# Binder design against an Asp23/Gls24 family protein

The target is an Asp23/Gls24 family envelope stress response protein from Micromonospora.

Target sequence: MTAHPPTVPGVALPEPIIDAATVARIATETARQVDGVCAVNPASVRLHDQSVGLDLHLITWYGHNVAAVAETVRAAVADRITTSTGLTVVTVTVTVDDLLVPGVDGG

Starting minibinder sequence: GRTLRIRSRHAPRSNIIAEIDVEDGVEYVSIFKVNPKTGEKRLDNRGRLASLKDGILEVIIDDVKLRLLYTLQ

Modelled complex:
């Protein structure tokens, strides 16, 4: 290992595996697995120290209880991020931006 | 109460409407799917009205925000 200042090749600080993009990917993949979720729009992730805040945006299928889907998403995402990264999830906010009807919406 | 037609950002048409009513001084929004052949409404979700402006309806269902595009009916 070459003795470089921590900032030399592309920031010689510890090479964090956990950045905002990684958290967003985990959150999005987890949310997509929840029954009632049609699609997941880009998430907003705020990383600060060992804490993370998330704003999730979902499109859900008509016929599902929106609050129940959102609660399942919040819990699953918070749980998966905690277990996968060790970060402290301080907030997960869910907004549902659309309701789609199978076979009607989208064509 | 007022009735709004809900639009999808991903499709031009849906048979979803929102009806706004007042109970005990609080404005509520009920989201229905309408059968276009019979006119029958099927309740999907209900929450408190948070905002209705600029073509966007916001409804709070527990601690979840539902944000939908609308037009006046």
């Amino acid at each position: 290992m070459t003795a470089h200042p921590p900032t030399v090749p592309g920031v010689a600080l510890p090479e964090p595996i956990i950045d905002a993009a990684t958290v967003a990917r985990i959150a999005t993949e987890t949310a997509r697995q929840v029954d009632g979720v049609c699609a997941v729009n880009p998430a907003s992730v705020r990383l600060h120290d060992q804490s993370v805040g998330l704003d999730l945006h979902l499109i859900t299928w008509y016929g599902h209880n929106v609050a129940a889907v959102a609660e399942t998403v919040r819990a699953a995402v918070a749980d998966r991020i905690t277990t996968s990264t060790g970060l402290t999830v301080v907030t997960v906010t869910v907004t549902v931006d659309d309701l789609l009807v199978p076979g009607v919406d989208g064509g | 109460g007022r009735t709004l037609r809900i639009r999808s950002r991903h499709a031009p048409r849906s048979n979803i409407i929102a009806e706004i009513d007042v109970e005990d001084g609080v404005e509520y929004v009920s989201i229905f799917k309408v059968n276009p052949k019979t006119g029958e409404k099927r309740l999907d979700n209900r929450g408190r009205l948070a905002s209705l402006k600029d073509g966007i309806l916001e409804v709070i269902i527990d601690d979840v925000k539902l944000r939908l595009l609308y037009t006046l009916q």

All structures and binding outcomes here are computed predictions, not laboratory measurements.

## Round 1

The first substitution is lysine 33 to arginine, in the binder's third strand. The lysine packs against the target's Tyr62 and hydrogen-bonds to it through its own backbone.

Predicted affinity rises, and the variant becomes the template, the design on which further substitutions are made. Arginine keeps both interactions and also reaches the target's Val101, although binder Val64 loses touch with target Val94. Wider packing around Tyr62 may account for the gain.

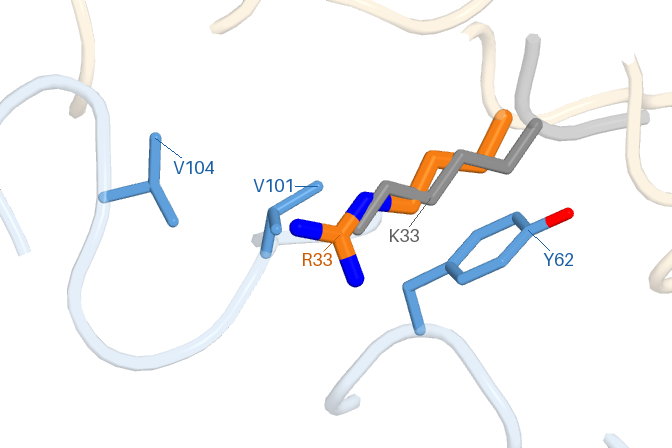
Lysine 33 to arginine beside target Tyr62, Val101 and Val104, with the old side chain gray, the new one orange and target residues blue. Each close-up shows one of several predicted models, with close polar atoms joined by dashes; the text follows the consensus of the predictions, so the two can differ.

## Round 2

Two binder residues change: glycine 1 to glutamine and lysine 65 to isoleucine. Gly1 has no lasting target contact. Lys65, in the seventh strand, rests on the target's Thr95 and pairs backbone to backbone with its Val96.

The pair raises predicted affinity and enters the template. Ile65 adds a backbone hydrogen bond to target Val94, and binder Val64 packs on that residue again. Gln1 stays free of the target. Closer strand pairing is a plausible cause, but neither substitution is tested alone.

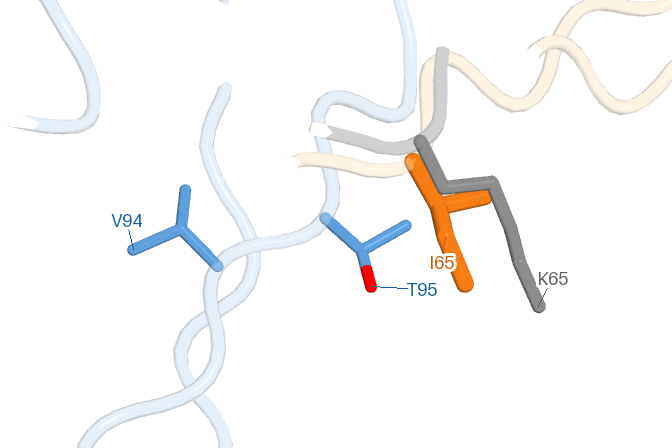
Lysine 65 to isoleucine, with target Val94 and Thr95.

## Round 3

In the binder's fourth strand, arginine 42 to isoleucine alters a residue whose backbone hydrogen-bonds to the target's Tyr62.

Predicted affinity is essentially unchanged, and the template keeps arginine. Isoleucine makes the same bond, which suggests that this position contributes mainly through its backbone.

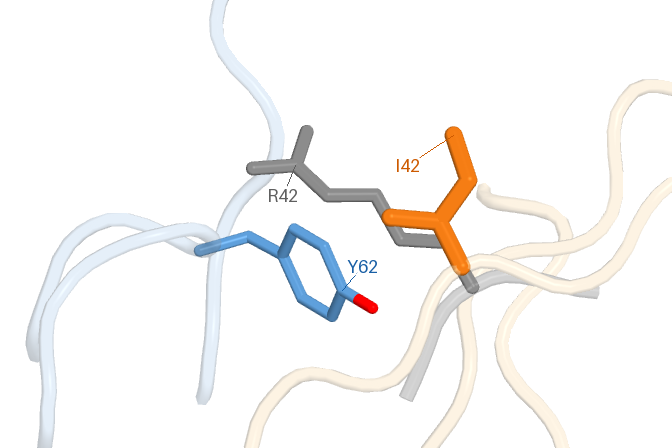
Arginine 42 to isoleucine, with target Tyr62.

## Round 4

Aspartate 63 to tyrosine changes a binder loop residue that forms a salt bridge with Arg74, on a target helix.

Predicted affinity falls sharply, so aspartate stays. The tyrosine only grazes the target's Glu71, Arg74 and Val94. A neutral ring cannot supply the charge that complements Arg74, and it apparently finds too little packing to compensate.

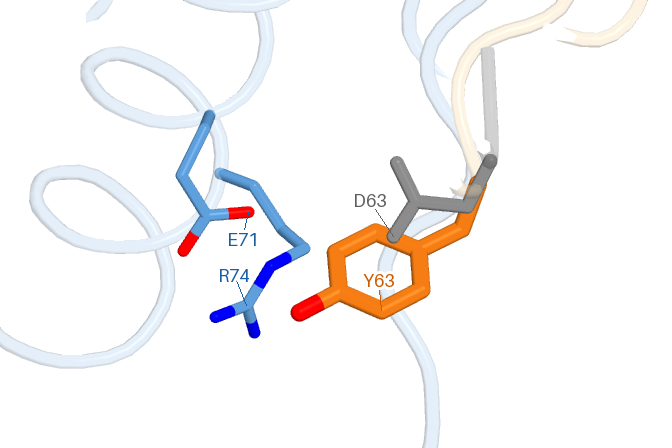
Aspartate 63 to tyrosine, with target Glu71 and Arg74.

## Round 5

Valine 64 to isoleucine adds one carbon in the binder's seventh strand. The valine sits against the target's helical Val66 and Ala70 and its strand residue Val94.

The result is a steep fall in predicted affinity, and the variant is dropped. It has no reliable bound arrangement from which to read contacts. Since both side chains are hydrophobic and branched, the likely problem is size: the space between helix and strand seems to fit valine closely.

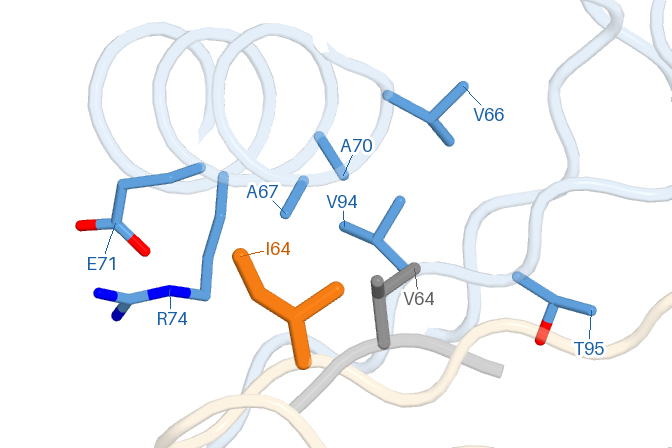
Valine 64 to isoleucine, with target Val66, Ala70, Val94 and their neighbors.

## Round 6

Further along the same binder strand comes leucine 66 to phenylalanine. The leucine packs against the target's Val96 and Leu99.

Predicted affinity again falls a long way, and leucine is retained. The variant cannot be placed on the target with confidence. A rigid, flat ring may not fit where the branched leucine does, and could disturb the neighboring strand pairing.

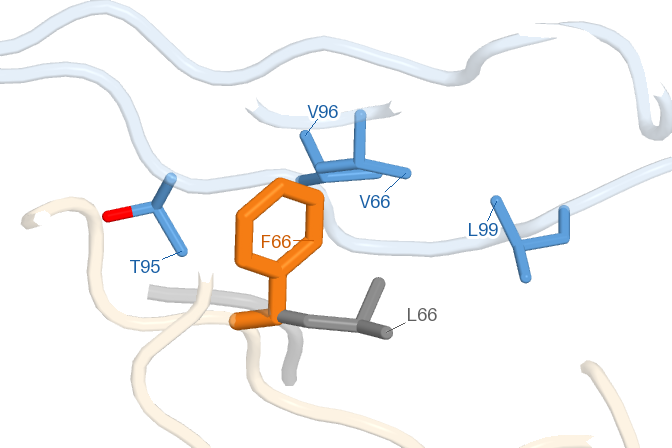
Leucine 66 to phenylalanine, overlaid on the template's pose, with target Val66, Thr95, Val96 and Leu99.

## Round 7

This round combines arginine 9 to glutamine, histidine 10 to tyrosine, aspartate 44 to alanine and arginine 67 to leucine. In the binder's loops, Arg9 brushes target Asp98, while His10 hydrogen-bonds to it and packs on Ile59 and Leu100. Binder Asp44 lies against target Tyr62 and bonds to the Gly63 backbone. Binder Arg67 touches target Thr95 and pairs with the Val96 backbone.

Together they bring a large fall in predicted affinity, and none is kept. Tyr10 and Ala44 preserve the packing but lose their hydrogen bonds. Gln9 gains a backbone bond to target Asp98, and Leu67 keeps the arginine's contacts. The lost bonds may contribute, though no single substitution can be blamed.

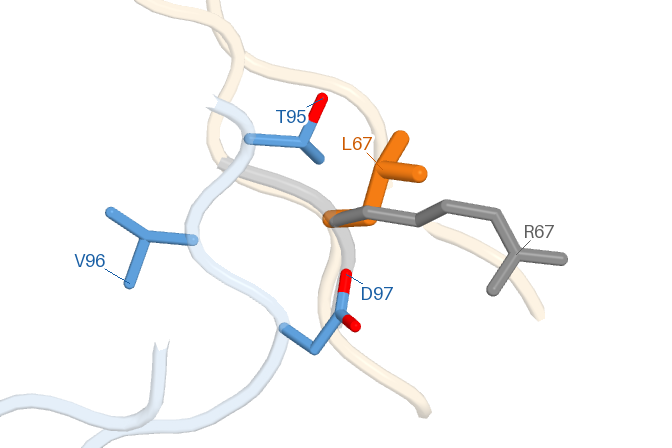
Arginine 67 to leucine, with target Thr95, Val96 and Asp97.

## Round 8

Two binder loops change, with serine 14 to arginine and aspartate 44 to isoleucine. Ser14 makes no steady contact, whereas Asp44 engages the target's Tyr62 and Gly63.

Predicted affinity falls, and the template stands. Arg14 merely skims target Leu99, Leu100, Val101 and Asp105. Ile44 still packs on Tyr62 but cannot make the side-chain bond to Gly63, and binder Arg42 loses its backbone bond to Tyr62. The glancing new contacts probably do not repay the looser hold on this target loop.

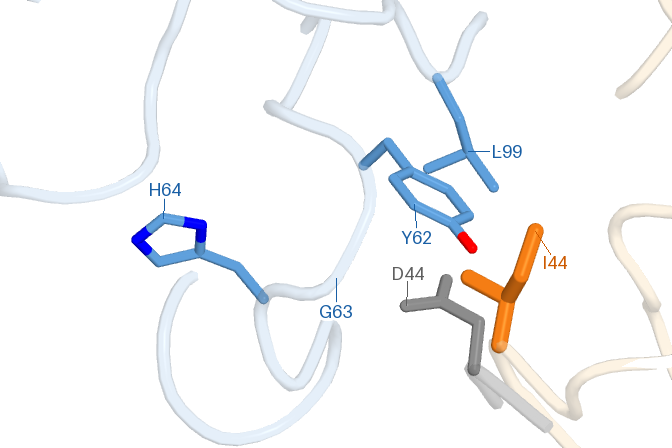
Aspartate 44 to isoleucine, with target Tyr62, Gly63, His64 and Leu99.

## Round 9

The binder substitutions are histidine 10 to arginine, arginine 33 to tyrosine, asparagine 45 to threonine and isoleucine 65 to aspartate. On the target, His10 contacts Ile59, Asp98 and Leu100, and Arg33 covers Tyr62 and Val101. Binder Asn45 packs on target Val66 and bonds to its backbone, while binder Ile65 touches target Thr95 and pairs with Val94 and Val96.

A severe fall in predicted affinity rules the set out, and no dependable pose emerges. Aspartate is generally a poor strand former, and threonine may be too short to reproduce the Asn45 bond, but the causes cannot be separated.

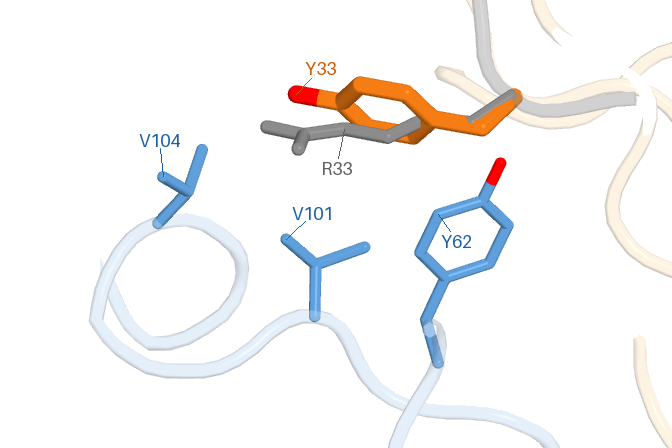
Arginine 33 to tyrosine, overlaid on the template's pose, with target Tyr62, Val101 and Val104.

## Round 10

Here the binder receives arginine 33 to leucine, aspartate 44 to valine, asparagine 45 to histidine and aspartate 63 to tryptophan. The old residues contact, respectively, the target's Tyr62 and Val101, its Tyr62 and Gly63, its Val66, and its Arg74.

Predicted affinity falls far below that of the template, which is retained. The variant's position on the target is uncertain. Removing Asp63 is a reasonable suspect, since replacing it alone is costly in round 4, although the other substitutions may contribute.

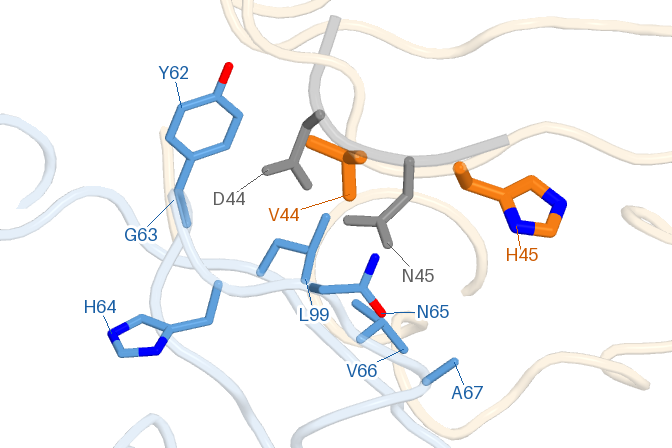
Aspartate 44 to valine and asparagine 45 to histidine, overlaid on the template's pose, with target Tyr62 through Ala67 and Leu99.

## Round 11

Leucine 68 to arginine changes a residue in the binder's seventh strand that packs against the target's Asp98.

Despite that nearby negative charge, predicted affinity falls heavily, and leucine stays. No trustworthy complex is obtained. The position probably needs nonpolar packing, against the target or within the binder, more than it needs an opposite charge.

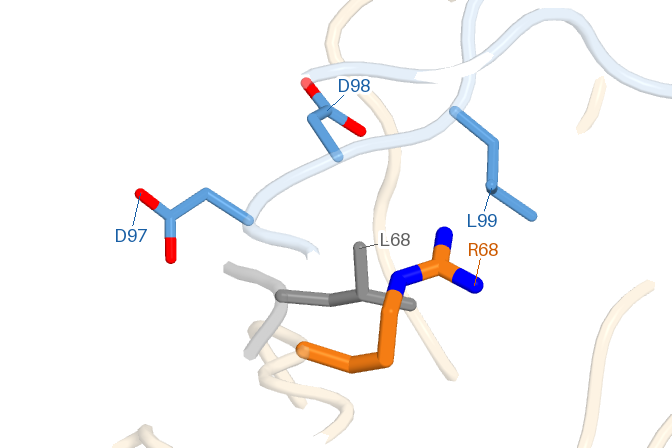
Leucine 68 to arginine, with target Asp97, Asp98 and Leu99.

## Round 12

Phenylalanine 32 to valine shrinks a residue in the binder's third strand that has no persistent target contact.

Predicted affinity rises, and valine joins the template. It makes only a faint contact with the target's Tyr62, too little to explain the gain. An indirect effect on how the strand sits is possible.

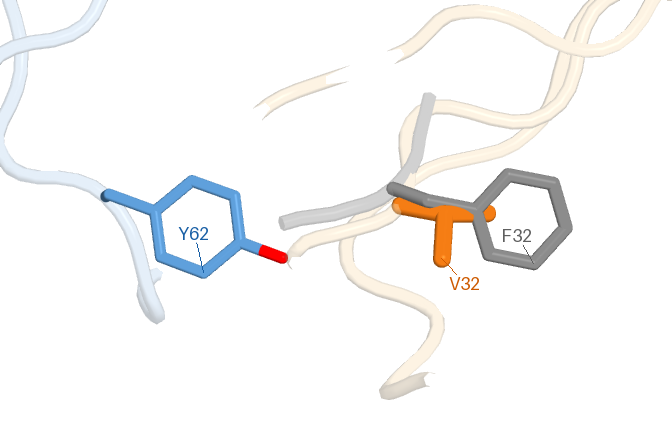
Phenylalanine 32 to valine, with target Tyr62.

## Round 13

Four binder positions change: histidine 10 to asparagine, valine 32 to tyrosine, aspartate 44 to serine and isoleucine 65 to leucine. In this template, His10 packs on target Leu100 and Val32 grazes target Tyr62. Asp44 holds the target's Tyr62 and Gly63, and Ile65 lies along its Thr95 and Val96.

The combination lowers predicted affinity and is set aside. Asn10 adds a hydrogen bond to target Asp98, Ser44 loses the one to Gly63, and the other two keep their contacts. Restoring an aromatic ring at position 32 may undo the previous gain, but this is not isolated.

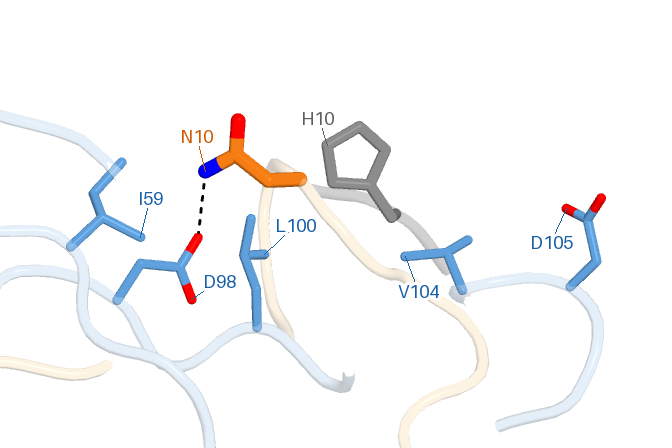
Histidine 10 to asparagine, with target Ile59, Asp98, Leu100, Val104 and Asp105.

## Round 14

The next set is valine 22 to glutamate, arginine 33 to tyrosine, aspartate 44 to isoleucine and asparagine 45 to leucine. Binder Val22 has no steady target contact. Arg33 and Asp44 both pack on target Tyr62, with hydrogen bonds to Tyr62 and Gly63 respectively. Asn45 packs on target Val66 and bonds to the backbones of His64 and Val66.

Predicted affinity falls markedly, leaving the template as it is. Glu22 makes no contact. The other three still pack on the target, with Tyr33 reaching its Val104, but all lose their hydrogen bonds. Binder Ile16 and Ile61 lose packing too, and Arg42 trades its backbone bond to target Tyr62 for a side-chain one. Greasy surface seems a poor replacement for polar contacts along this target loop.

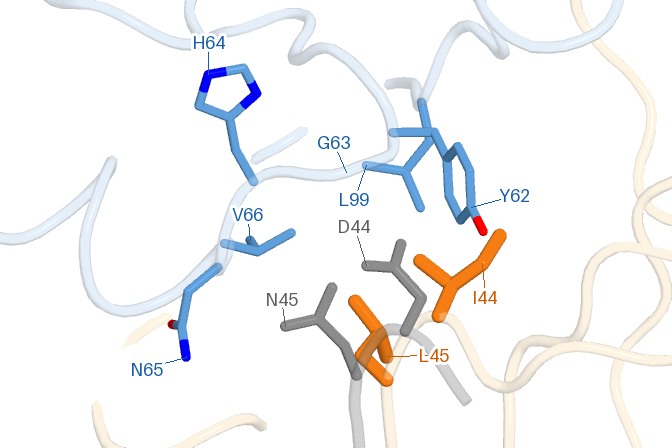
Asparagine 45 to leucine and aspartate 44 to isoleucine, with target Tyr62 through Val66 and Leu99.

## Round 15

Aspartate 44 to histidine is made alone, at the binder loop position that packs on target Tyr62 and bonds to the Gly63 backbone.

This time predicted affinity rises, and His44 is carried forward. It packs on both Tyr62 and Gly63, and its backbone bonds to target Asn65. Binder Asn45 also gains packing on Asn65, while binder Val64 loses contact with target Val66 and Val94. The Gly63 bond is therefore dispensable. Histidine may succeed by offering broader packing and another polar link, which alanine, serine and isoleucine do not show here.

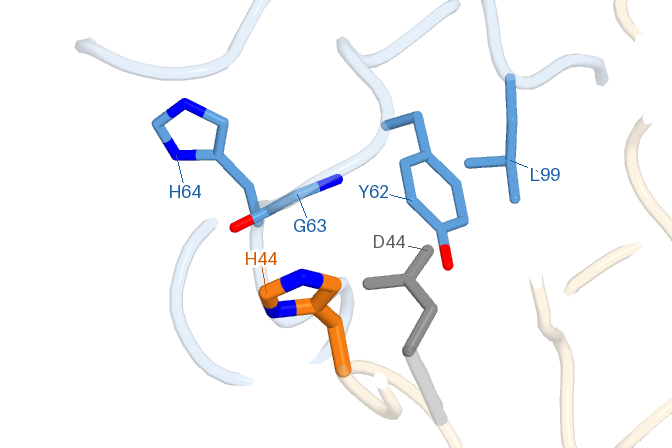
Aspartate 44 to histidine, with target Tyr62, Gly63, His64 and Leu99.

## Round 16

The binder takes histidine 10 to asparagine, arginine 33 to leucine, aspartate 62 to lysine and isoleucine 65 to lysine. His10 packs on target Ile59 and Leu100, and Arg33 on target Tyr62 and Val101. Asp62 touches target Ala67, and Ile65 runs along target Thr95 and Val96.

With all four, predicted affinity rises, giving a new template. Asn10 gives up Ile59 but hydrogen-bonds to target Asp98, while the other three preserve their contacts. Binder Ile31 gains a backbone bond to target Tyr62, binder Val64 gains packing on target Val66 and Ala67, and binder Arg9 loses a backbone bond to Asp98. Added positive charge at positions 62 and 65 may suit this acidic target, but credit cannot be divided. Asn10 and Leu33 each appear in an earlier rejected set, so a group's outcome says little about any one member.

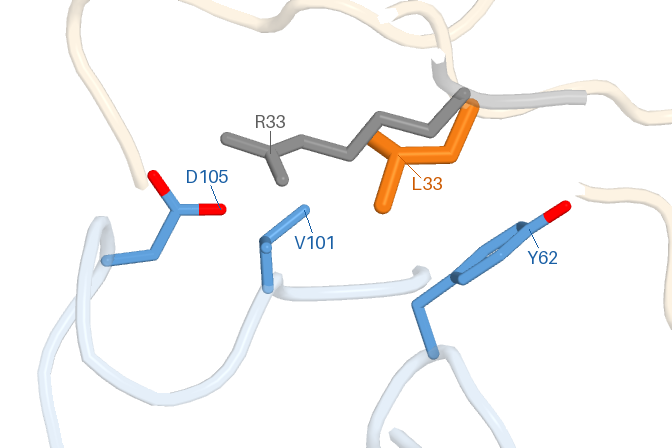
Arginine 33 to leucine, with target Tyr62, Val101 and Asp105.

## Round 17

Isoleucine 16 to valine accompanies lysine 65 to threonine. Ile16, in the binder's second strand, packs on target Tyr62 and Val101. Lys65 contacts target Thr95 and Val96.

Predicted affinity holds about level, and the template is unchanged. Val16 loses Tyr62 and scarcely reaches Val101, while Thr65 adds a backbone bond to target Val94. The effects may cancel, or both may be small.

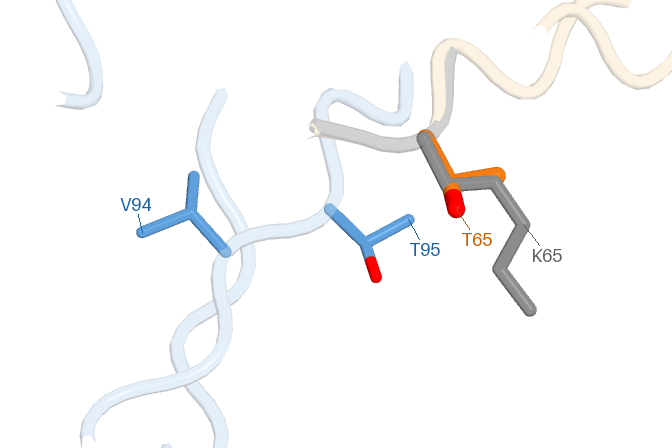
Lysine 65 to threonine, with target Val94 and Thr95.

## Round 18

The substitutions are serine 8 to arginine, isoleucine 16 to tyrosine, valine 32 to methionine and leucine 66 to histidine. Binder Ser8 hydrogen-bonds to target Asp98. Ile16 packs on target Tyr62 and Val101, Val32 brushes that same Tyr62, and Leu66 rests on target Val96 and Leu99.

Predicted affinity falls steeply, and the set is discarded. No convincing bound pose is found. His66 puts a polar ring where phenylalanine is already unfavorable, making it a likely contributor, though the three other enlarged side chains could also crowd the interface.

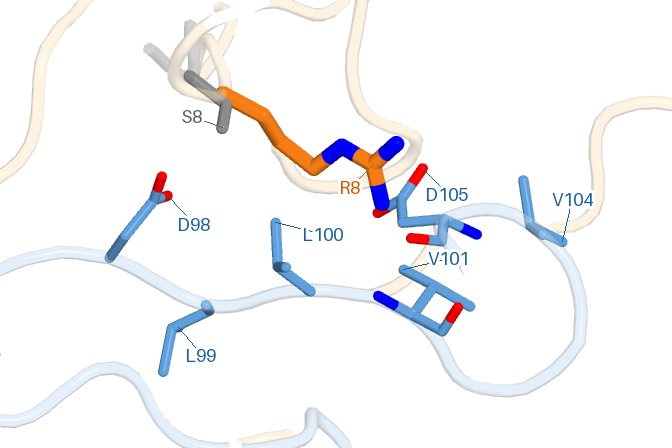
Serine 8 to arginine, overlaid on the template's pose, with target Asp98 through Val101, Val104 and Asp105.

## The resulting design

The best design is the template from round 16, with a confidently modelled interface and predicted affinity far above the start. It differs from the starting binder at Gln1, Asn10, Val32, Leu33, His44 and Lys62, while position 65 has returned to lysine.

Final sequence: QRTLRIRSRNAPRSNIIAEIDVEDGVEYVSIVLVNPKTGEKRLHNRGRLASLKDGILEVIIKDVKLRLLYTLQ

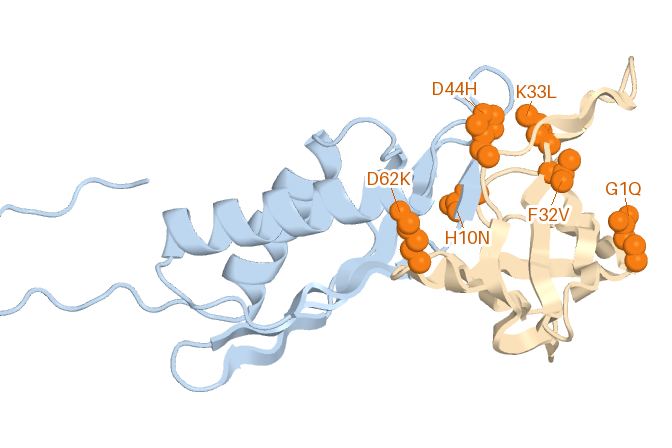
The whole final complex, with the target pale blue, the binder pale orange and side chains that differ from the start as orange spheres.

## What this target wants from a binder

The predictions favor a binder strand paired with the target's backbone at Val96. Binder positions 65 and 67 supply that pairing, and position 65 accommodates lysine, isoleucine or threonine. The residues alongside appear far more selective: valine at 64, leucine at 66 and leucine at 68. Just before the strand, a negative charge at binder position 63 is favored opposite target Arg74.

Around the target's Tyr62, the predictions favor backbone hydrogen bonds from binder positions 31, 33 and 42, with packing from Ile16 and from leucine or arginine at 33. Valine is preferred to phenylalanine at 32. Binder His44 and Asn45 combine packing with hydrogen bonds along the target's Tyr62 to Val66 stretch. Small polar residues, binder Ser8 and Asn10, meet target Asp98, although their individual worth is untested.

The predictions argue against extra bulk at binder position 64, a ring at 66, arginine at 68 and loss of the charge at 63. Less firmly, because the evidence comes from combined substitutions, they also disfavor purely hydrophobic side chains at 44 and 45.